Biochemist: The target is a bacterial antitoxin Xre/MbcA/ParS-like toxin-binding domain-containing protein.

Target sequence: MATPRSVGSSAGRAASARPDLRAHDSAIRAPFHAVARELTDLLGARLVAYIAKVSETRAVHEWGAQGRGPKDASVAPRLRLALQVASLIAQRDSPDVAQAWFQGLNPQLGDRSPARLLREGDLAEVGPEIVAAARAFVIGG

Starting minibinder sequence: MRLEELAEKAVRRLERYFPPEDILAFRRPPPSPGSRRAYIFHVKPSSRITSPEERRRLLREVRRIRKEFEALGATLYVFVRL

A model of the two together, with the target as the first chain:
Amino acid sequence: MATPRSVGSSAGRAASARPDLRAHDSAIRAPFHAVARELTDLLGARLVAYIAKVSETRAVHEWGAQGRGPKDASVAPRLRLALQVASLIAQRDSPDVAQAWFQGLNPQLGDRSPARLLREGDLAEVGPEIVAAARAFVIGG
Amino acid sequence: MRLEELAEKAVRRLERYFPPEDILAFRRPPPSPGSRRAYIFHVKPSSRITSPEERRRLLREVRRIRKEFEALGATLYVFVRL
Repeated sequence: MATPRSVGSSAGRAASARPDLRAHDSAIRAPFHAVARELTDLLGARLVAYIAKVSETRAVHEWGAQGRGPKDASVAPRLRLALQVASLIAQRDSPDVAQAWFQGLNPQLGDRSPARLLREGDLAEVGPEIVAAARAFVIGG
Repeated sequence: MRLEELAEKAVRRLERYFPPEDILAFRRPPPSPGSRRAYIFHVKPSSRITSPEERRRLLREVRRIRKEFEALGATLYVFVRL
């Protein structure tokens, strides 16, 4: 059956929509250096360093440049969650709002900041809470 | 009272705790035309808040301000950075 060009022959639209959506959806599974670079673009190196528990922003920049990787294996999952959340908020509002949200005390999180929870908490416990708080913020008015 | 007047009053109430340059306040663009009105306040760290008691007092003030926004049918998001 030949599909009409106005319905089925828009291969560029259909193809670009699905590959683009797949590419965007899989961005949070990107190589760690890409995660570090993208997160730094959204939140700035100081905040990324804080979340990662490193004292120098130089380390964060080295991660993004494919230099020396983090010593602590827990850094990558923490920064991937941060990127998921930061991307969600930045798309709704802006990188500036995402930075404020990460650093501010959040009533939904017991008046703790998401950045501190990511830095200090057990990711298995705090991760779902942070994602839920971010989703609640994004869907609000 | 109008929402804009409440927001201006809220900023002045927070100036007790933060220099004016550290209080960023703006209306949040709604995701759709029928959405609730919302404001975002971002306040940066302040040397004026040095004790746990002062932090609790600030948080109580923020809760009161939130309730005033809710009474006008609006939402206040306050990102207090301590």

All structures and binding effects here are computed rather than measured. What does the binder mutation V78W do?

Structural biologist: V78, on the binder's third strand, only grazes target L105. The mutation is a predicted loss. Tryptophan rests against L105 and forms a backbone hydrogen bond with it, but the binder shifts and its V80 loses its own backbone bond to L105. The bulky ring probably trades one fit for another.

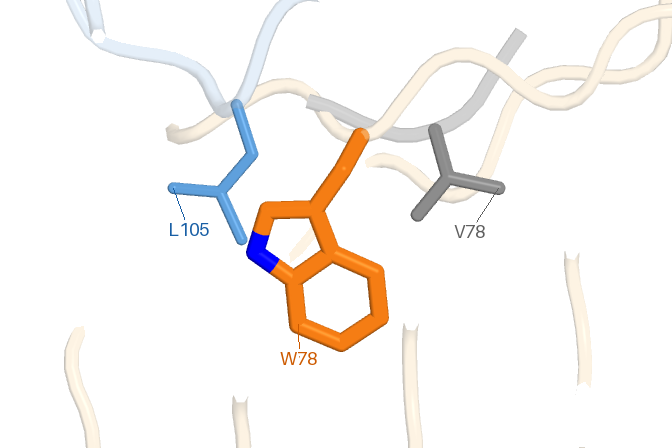
V78W beside target L105, with the old side chain gray, the new one orange and target residues blue. These views use one predicted model apiece and draw its polar contacts as dashes; only those that persist from model to model count as bonds in the text.

Biochemist: What about A38Q?

Structural biologist: A38, on the second strand, makes only faint contact with target G141. This candidate is a better predicted binder and becomes the parent. Glutamine hydrogen-bonds to the backbone of target A136 and F137, and in the shifted pose binder I40 meets F137. The amide likely reaches exposed backbone groups near a helix end, which alanine cannot do.

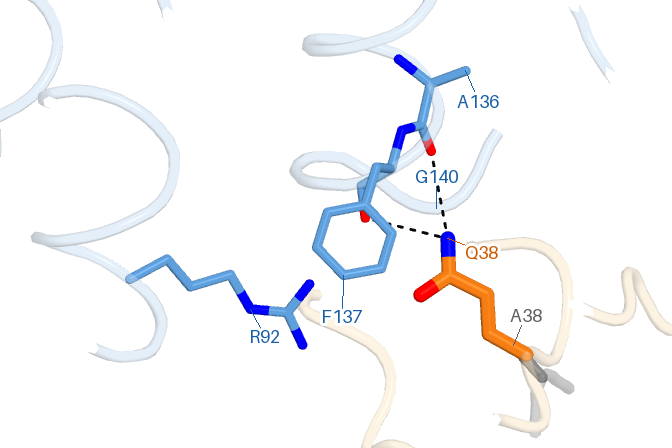
A38Q with target R92, A136, F137 and G140, the old binder overlaid on the new pose.

Biochemist: How does R28Y fare on that parent?

Structural biologist: R28, in a loop, forms a salt bridge with target D93, lies against F137 and bonds to its backbone, despite the target's like-charged R92 nearby. Tyrosine is predicted to be strongly deleterious. It finds no lasting contact, and binder P29 loses its backbone bond to R92. Arginine's charge and reach both seem to matter.

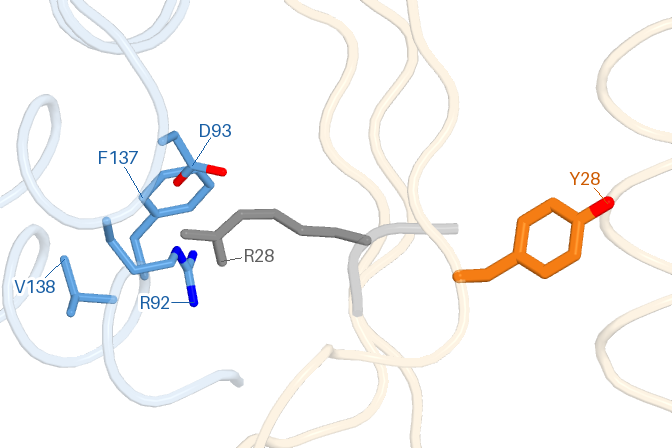
R28Y with target R92, D93, F137 and V138.

Biochemist: And Y77F?

Structural biologist: Y77, on the third strand, touches target P107 and F137 and hydrogen-bonds to Q108. Removing its hydroxyl brings a large predicted loss. The pose shifts, the ring sits against target F137 and G140, and binder Q38 exchanges its bonds to A136 and F137 for bonding to G140. The hydroxyl may help position the sheet.

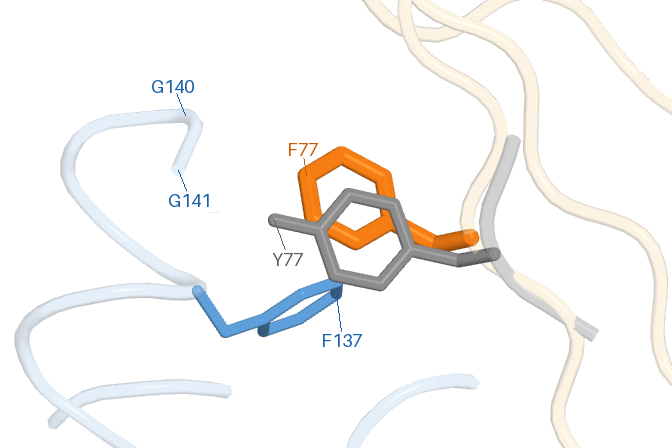
Y77F with target F137, G140 and G141, the old binder overlaid on the new pose.

Biochemist: What happens with R66N?

Structural biologist: R66, on the second helix, leans on target P107 and forms a salt bridge with D111. The mutation is predicted to destabilize the complex greatly. Asparagine keeps neither contact, and binder Y77 lets go of target P107 and Q108. A short, neutral side chain probably cannot span the gap.

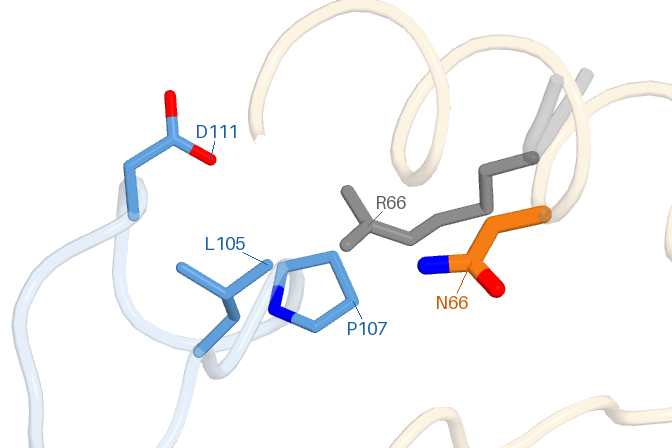
R66N with target L105, P107 and D111.

Biochemist: What does R36F do?

Structural biologist: Loop residue R36 just brushes target G140 and G141. The candidate is a poorer predicted binder. Phenylalanine only skims G140, while binder H42, V80 and R81 lose their respective contacts with target A100, L105 and Q103. The local contacts do not explain those distant losses.

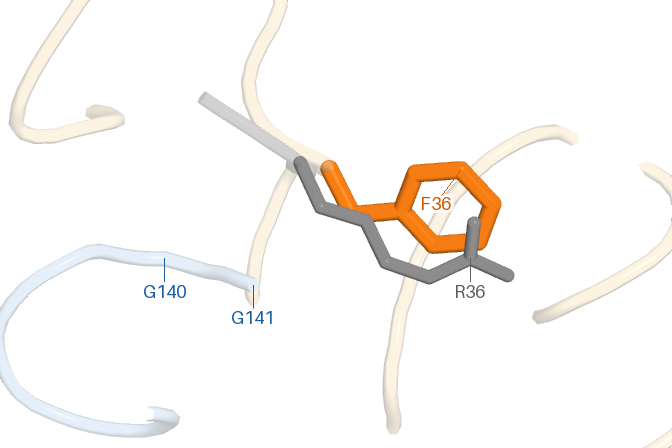
R36F beside target G140 and G141.

Biochemist: How about I40M?

Structural biologist: I40, on the second strand, sits against target F137. Methionine gives a large predicted loss. It keeps F137 and adds target V97, but binder Q38 moves its hydrogen bonding from target A136 and F137 to G140. The branched isoleucine may hold that neighbor in a better position.

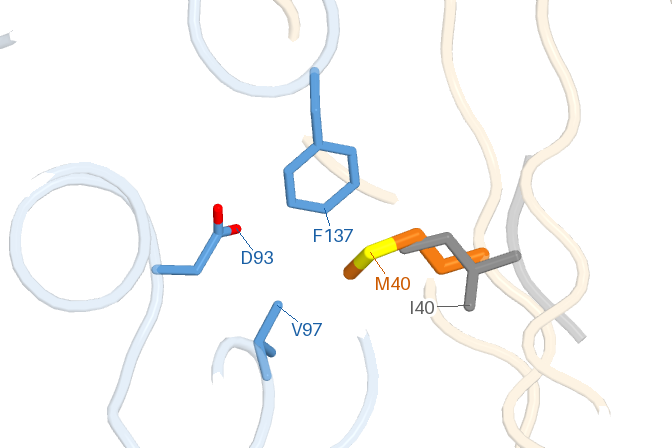
I40M with target D93, V97 and F137.

Biochemist: What is predicted for Q38I?

Structural biologist: Q38 bonds to the backbone of target A136 and F137. Isoleucine is predicted to be deleterious. It touches target F137, G140 and G141, but its side chain cannot hydrogen-bond, and binder H42, V80 and R81 lose contacts too. Nonpolar contact apparently does not replace the amide.

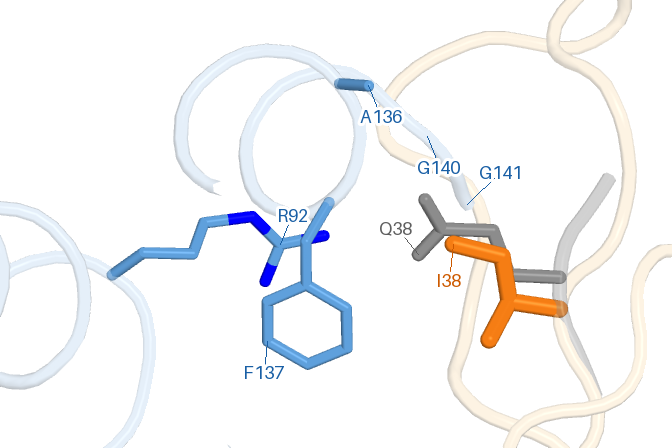
Q38I with target R92, A136, F137, G140 and G141.

Biochemist: And Q38F + H42L?

Structural biologist: Q38 makes those same bonds, and H42, further along the strand, touches target A100. This is a much poorer predicted binder. Neither new residue holds a contact with the target. Losing the amide plausibly contributes, but the two effects cannot be separated.

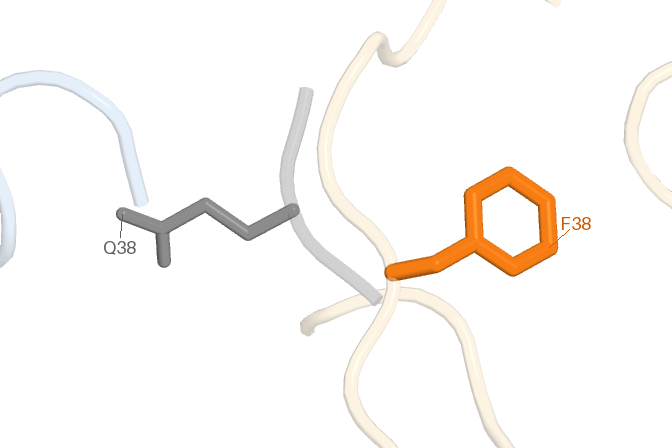
Q38F, with the old binder overlaid on the new pose and no target residue close enough to draw.

Biochemist: What comes of Y77M?

Structural biologist: The parent's Y77 contacts target P107 and F137 and bonds to Q108. Methionine is predicted to be strongly deleterious. The binder cannot be placed reliably, so there are no new contacts to interpret. A flexible chain may be a poor substitute for a rigid ring with a polar tip.

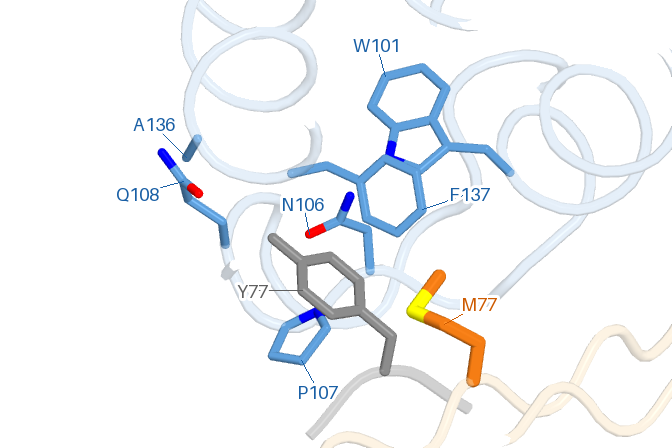
Y77M with target W101, N106, P107, Q108, A136 and F137.

Biochemist: How does V78L compare with the parent?

Structural biologist: In the current pose, V78 lies against target L105 and shares a backbone hydrogen bond with it. Leucine is a predicted loss. Both interactions survive, but binder V80 moves from L105 to target Q103, and binder H42 and R81 lose contacts. As with tryptophan, extra bulk may disturb the neighbors.

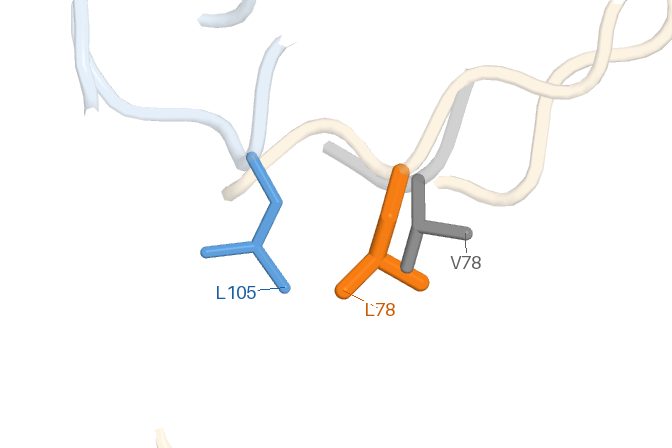
V78L beside target L105.

Biochemist: What about S35D?

Structural biologist: S35, in the loop, hydrogen-bonds to the backbone of target I139. Aspartate is predicted to destabilize the complex substantially. It only grazes target I139 and G140, and binder H42, V80 and R81 again lose contacts. A carboxylate cannot donate serine's hydrogen bond and may be repelled by backbone oxygens at the target's C-terminus.

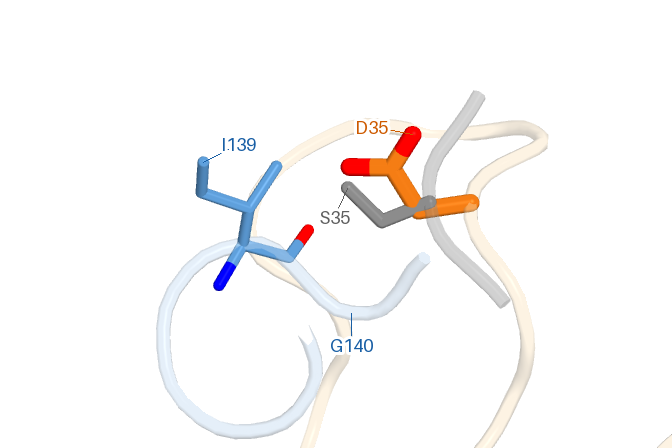
S35D beside target I139 and G140.

Biochemist: And V80P?

Structural biologist: V80, at the end of the third strand, touches target L105. Proline brings a predicted gain and is carried forward. It settles against target A100 and Q103, and binder L82 reaches Q99 and A100, although binder H42, V62 and R81 lose contacts. The ring probably steers the binder's tail onto this target helix.

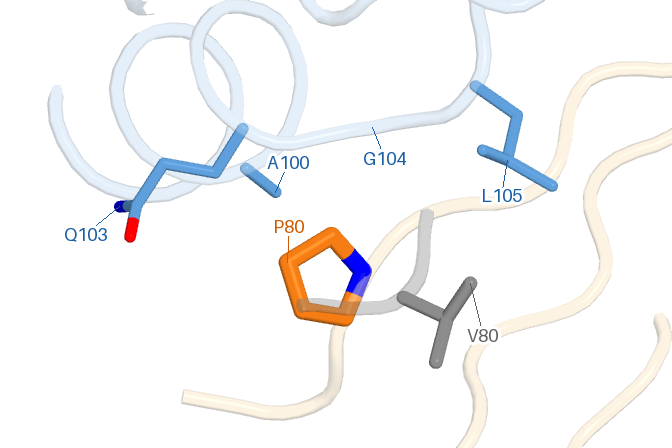
V80P with target A100, Q103, G104 and L105.

Biochemist: What does R55K do?

Structural biologist: R55, on the second helix, has only marginal contact with target L105. The mutation is predicted to be neutral, and the parent stays. Lysine makes no persistent contact, so there was probably little to lose.

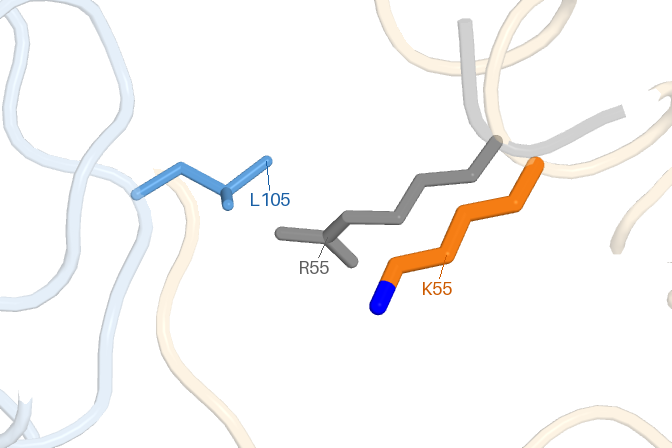
R55K with target L105.

Biochemist: How does F26H + P31I fare?

Structural biologist: F26, on the first strand, has no stable target contact in this parent, while loop residue P31 touches target I139 and G140. The pair is predicted to be beneficial and gives the new parent. H26 stays clear of the target, and I31 meets target R92. Binder R28 gains a bond to the target backbone at G140, binder P30 touches G141, and binder S35 moves its bond from I139 to G141. The loop may fit the target's tail better, but neither mutation can be credited alone.

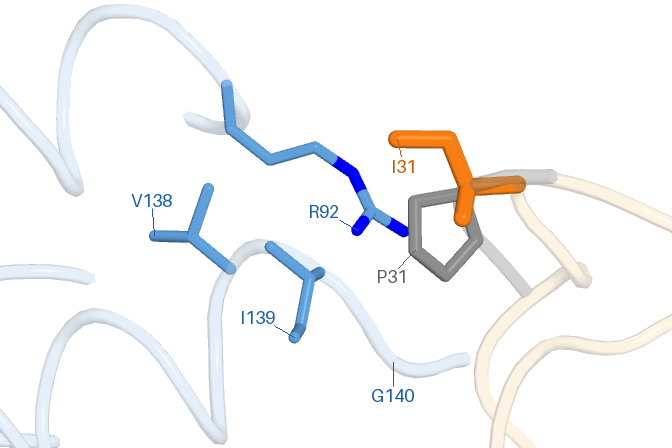
P31I with target R92, V138, I139 and G140.

Biochemist: What about P30S + Y77L?

Structural biologist: P30, in the loop, rests on target G141. Y77 touches target P107 and F137, though it no longer bonds to Q108. The candidate is a poorer predicted binder. Serine bonds to the G141 backbone and leucine keeps tyrosine's partners, but binder Q38 loses its bond to F137 and binder T75 leaves P107. A looser loop or the missing aromatic ring could be responsible.

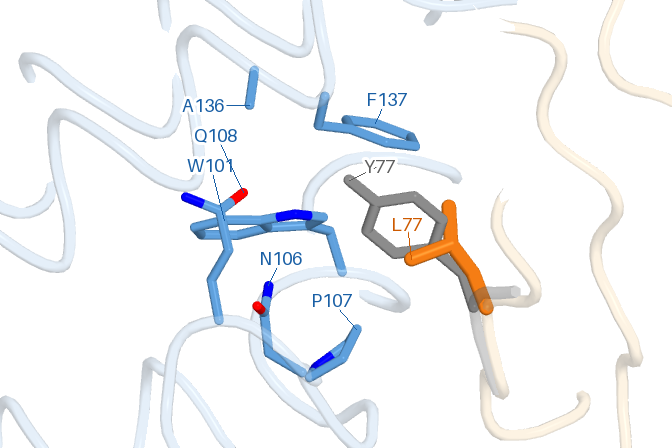
Y77L with target W101, N106, P107, Q108, A136 and F137.

Biochemist: What happens with R28L?

Structural biologist: R28 pairs with target D93, lies against F137 and now bonds to the backbone of both F137 and G140. Leucine causes a large predicted loss. Of those interactions, only nonpolar contact with F137 remains, and binder P30 and S35 lose their hold on the target's tail. As with tyrosine, the likely cost is arginine's polar network.

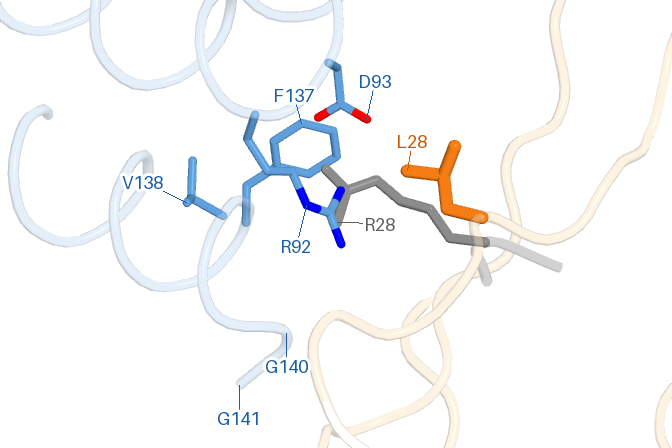
R28L with target R92, D93, F137, V138, G140 and G141.

Biochemist: And R28S + R63Q?

Structural biologist: R28 holds that same network, and R63, on the second helix, forms a salt bridge with target D111. Together the mutations are predicted to destabilize the complex greatly. Serine scarcely reaches target G141, glutamine offers D111 only a hydrogen bond, and binder P29, P30 and S35 lose contacts. The other R28 candidates suggest that losing this arginine could be enough, so the share of R63Q is unknown.

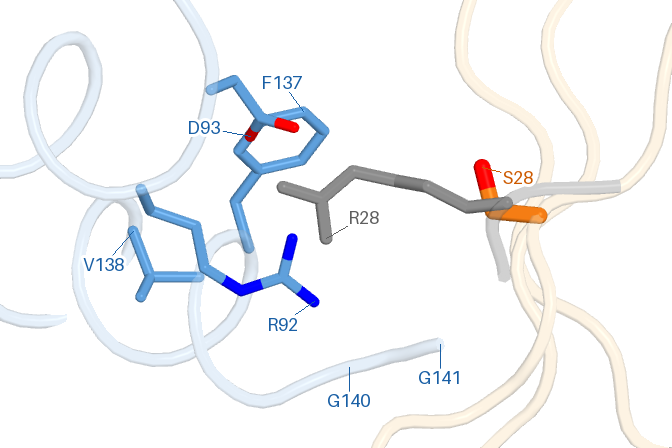
R28S with target R92, D93, F137, V138, G140 and G141.

Biochemist: Which design is best overall?

Structural biologist: The one carrying F26H + P31I + A38Q + V80P. It is a far better predicted binder than the start, and its interface is modelled with confidence.

Its sequence is: MRLEELAEKAVRRLERYFPPEDILAHRRPPISPGSRRQYIFHVKPSSRITSPEERRRLLREVRRIRKEFEALGATLYVFPRL

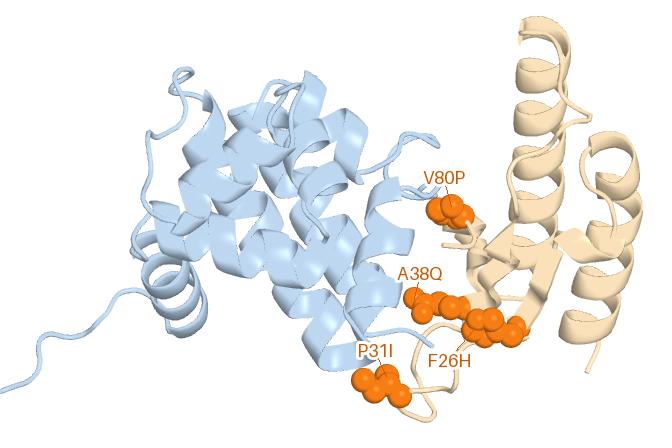
The whole final complex, with the target pale blue, the binder pale orange and side chains that differ from the start as orange spheres.

Biochemist: So what does this target want from a binder?

Structural biologist: The predictions favor hydrogen-bond donors facing the target's C-terminal backbone, from A136 to G141. On the binder, that means glutamine at 38, serine at 35 and arginine at 28, which also pairs with target D93. Binder I40, Y77 and F79 surround target F137, with branched isoleucine preferred at 40 and tyrosine over every alternative tried at 77. Binder R66 and R63 supply positive charge to target D111, though only R66 is tested alone.

Along the binder's third strand, the predictions favor a compact valine at 78, whose backbone pairs with target L105, and proline at 80 against target A100 and Q103. Binder H26 and I31 are supported only as a pair.

They argue against removing the arginines at 28 and 66, enlarging 78, or placing aspartate at 35 or phenylalanine at 36. They also disfavor trading a well-placed polar group for hydrophobic contact, even when the new side chain touches more of the target.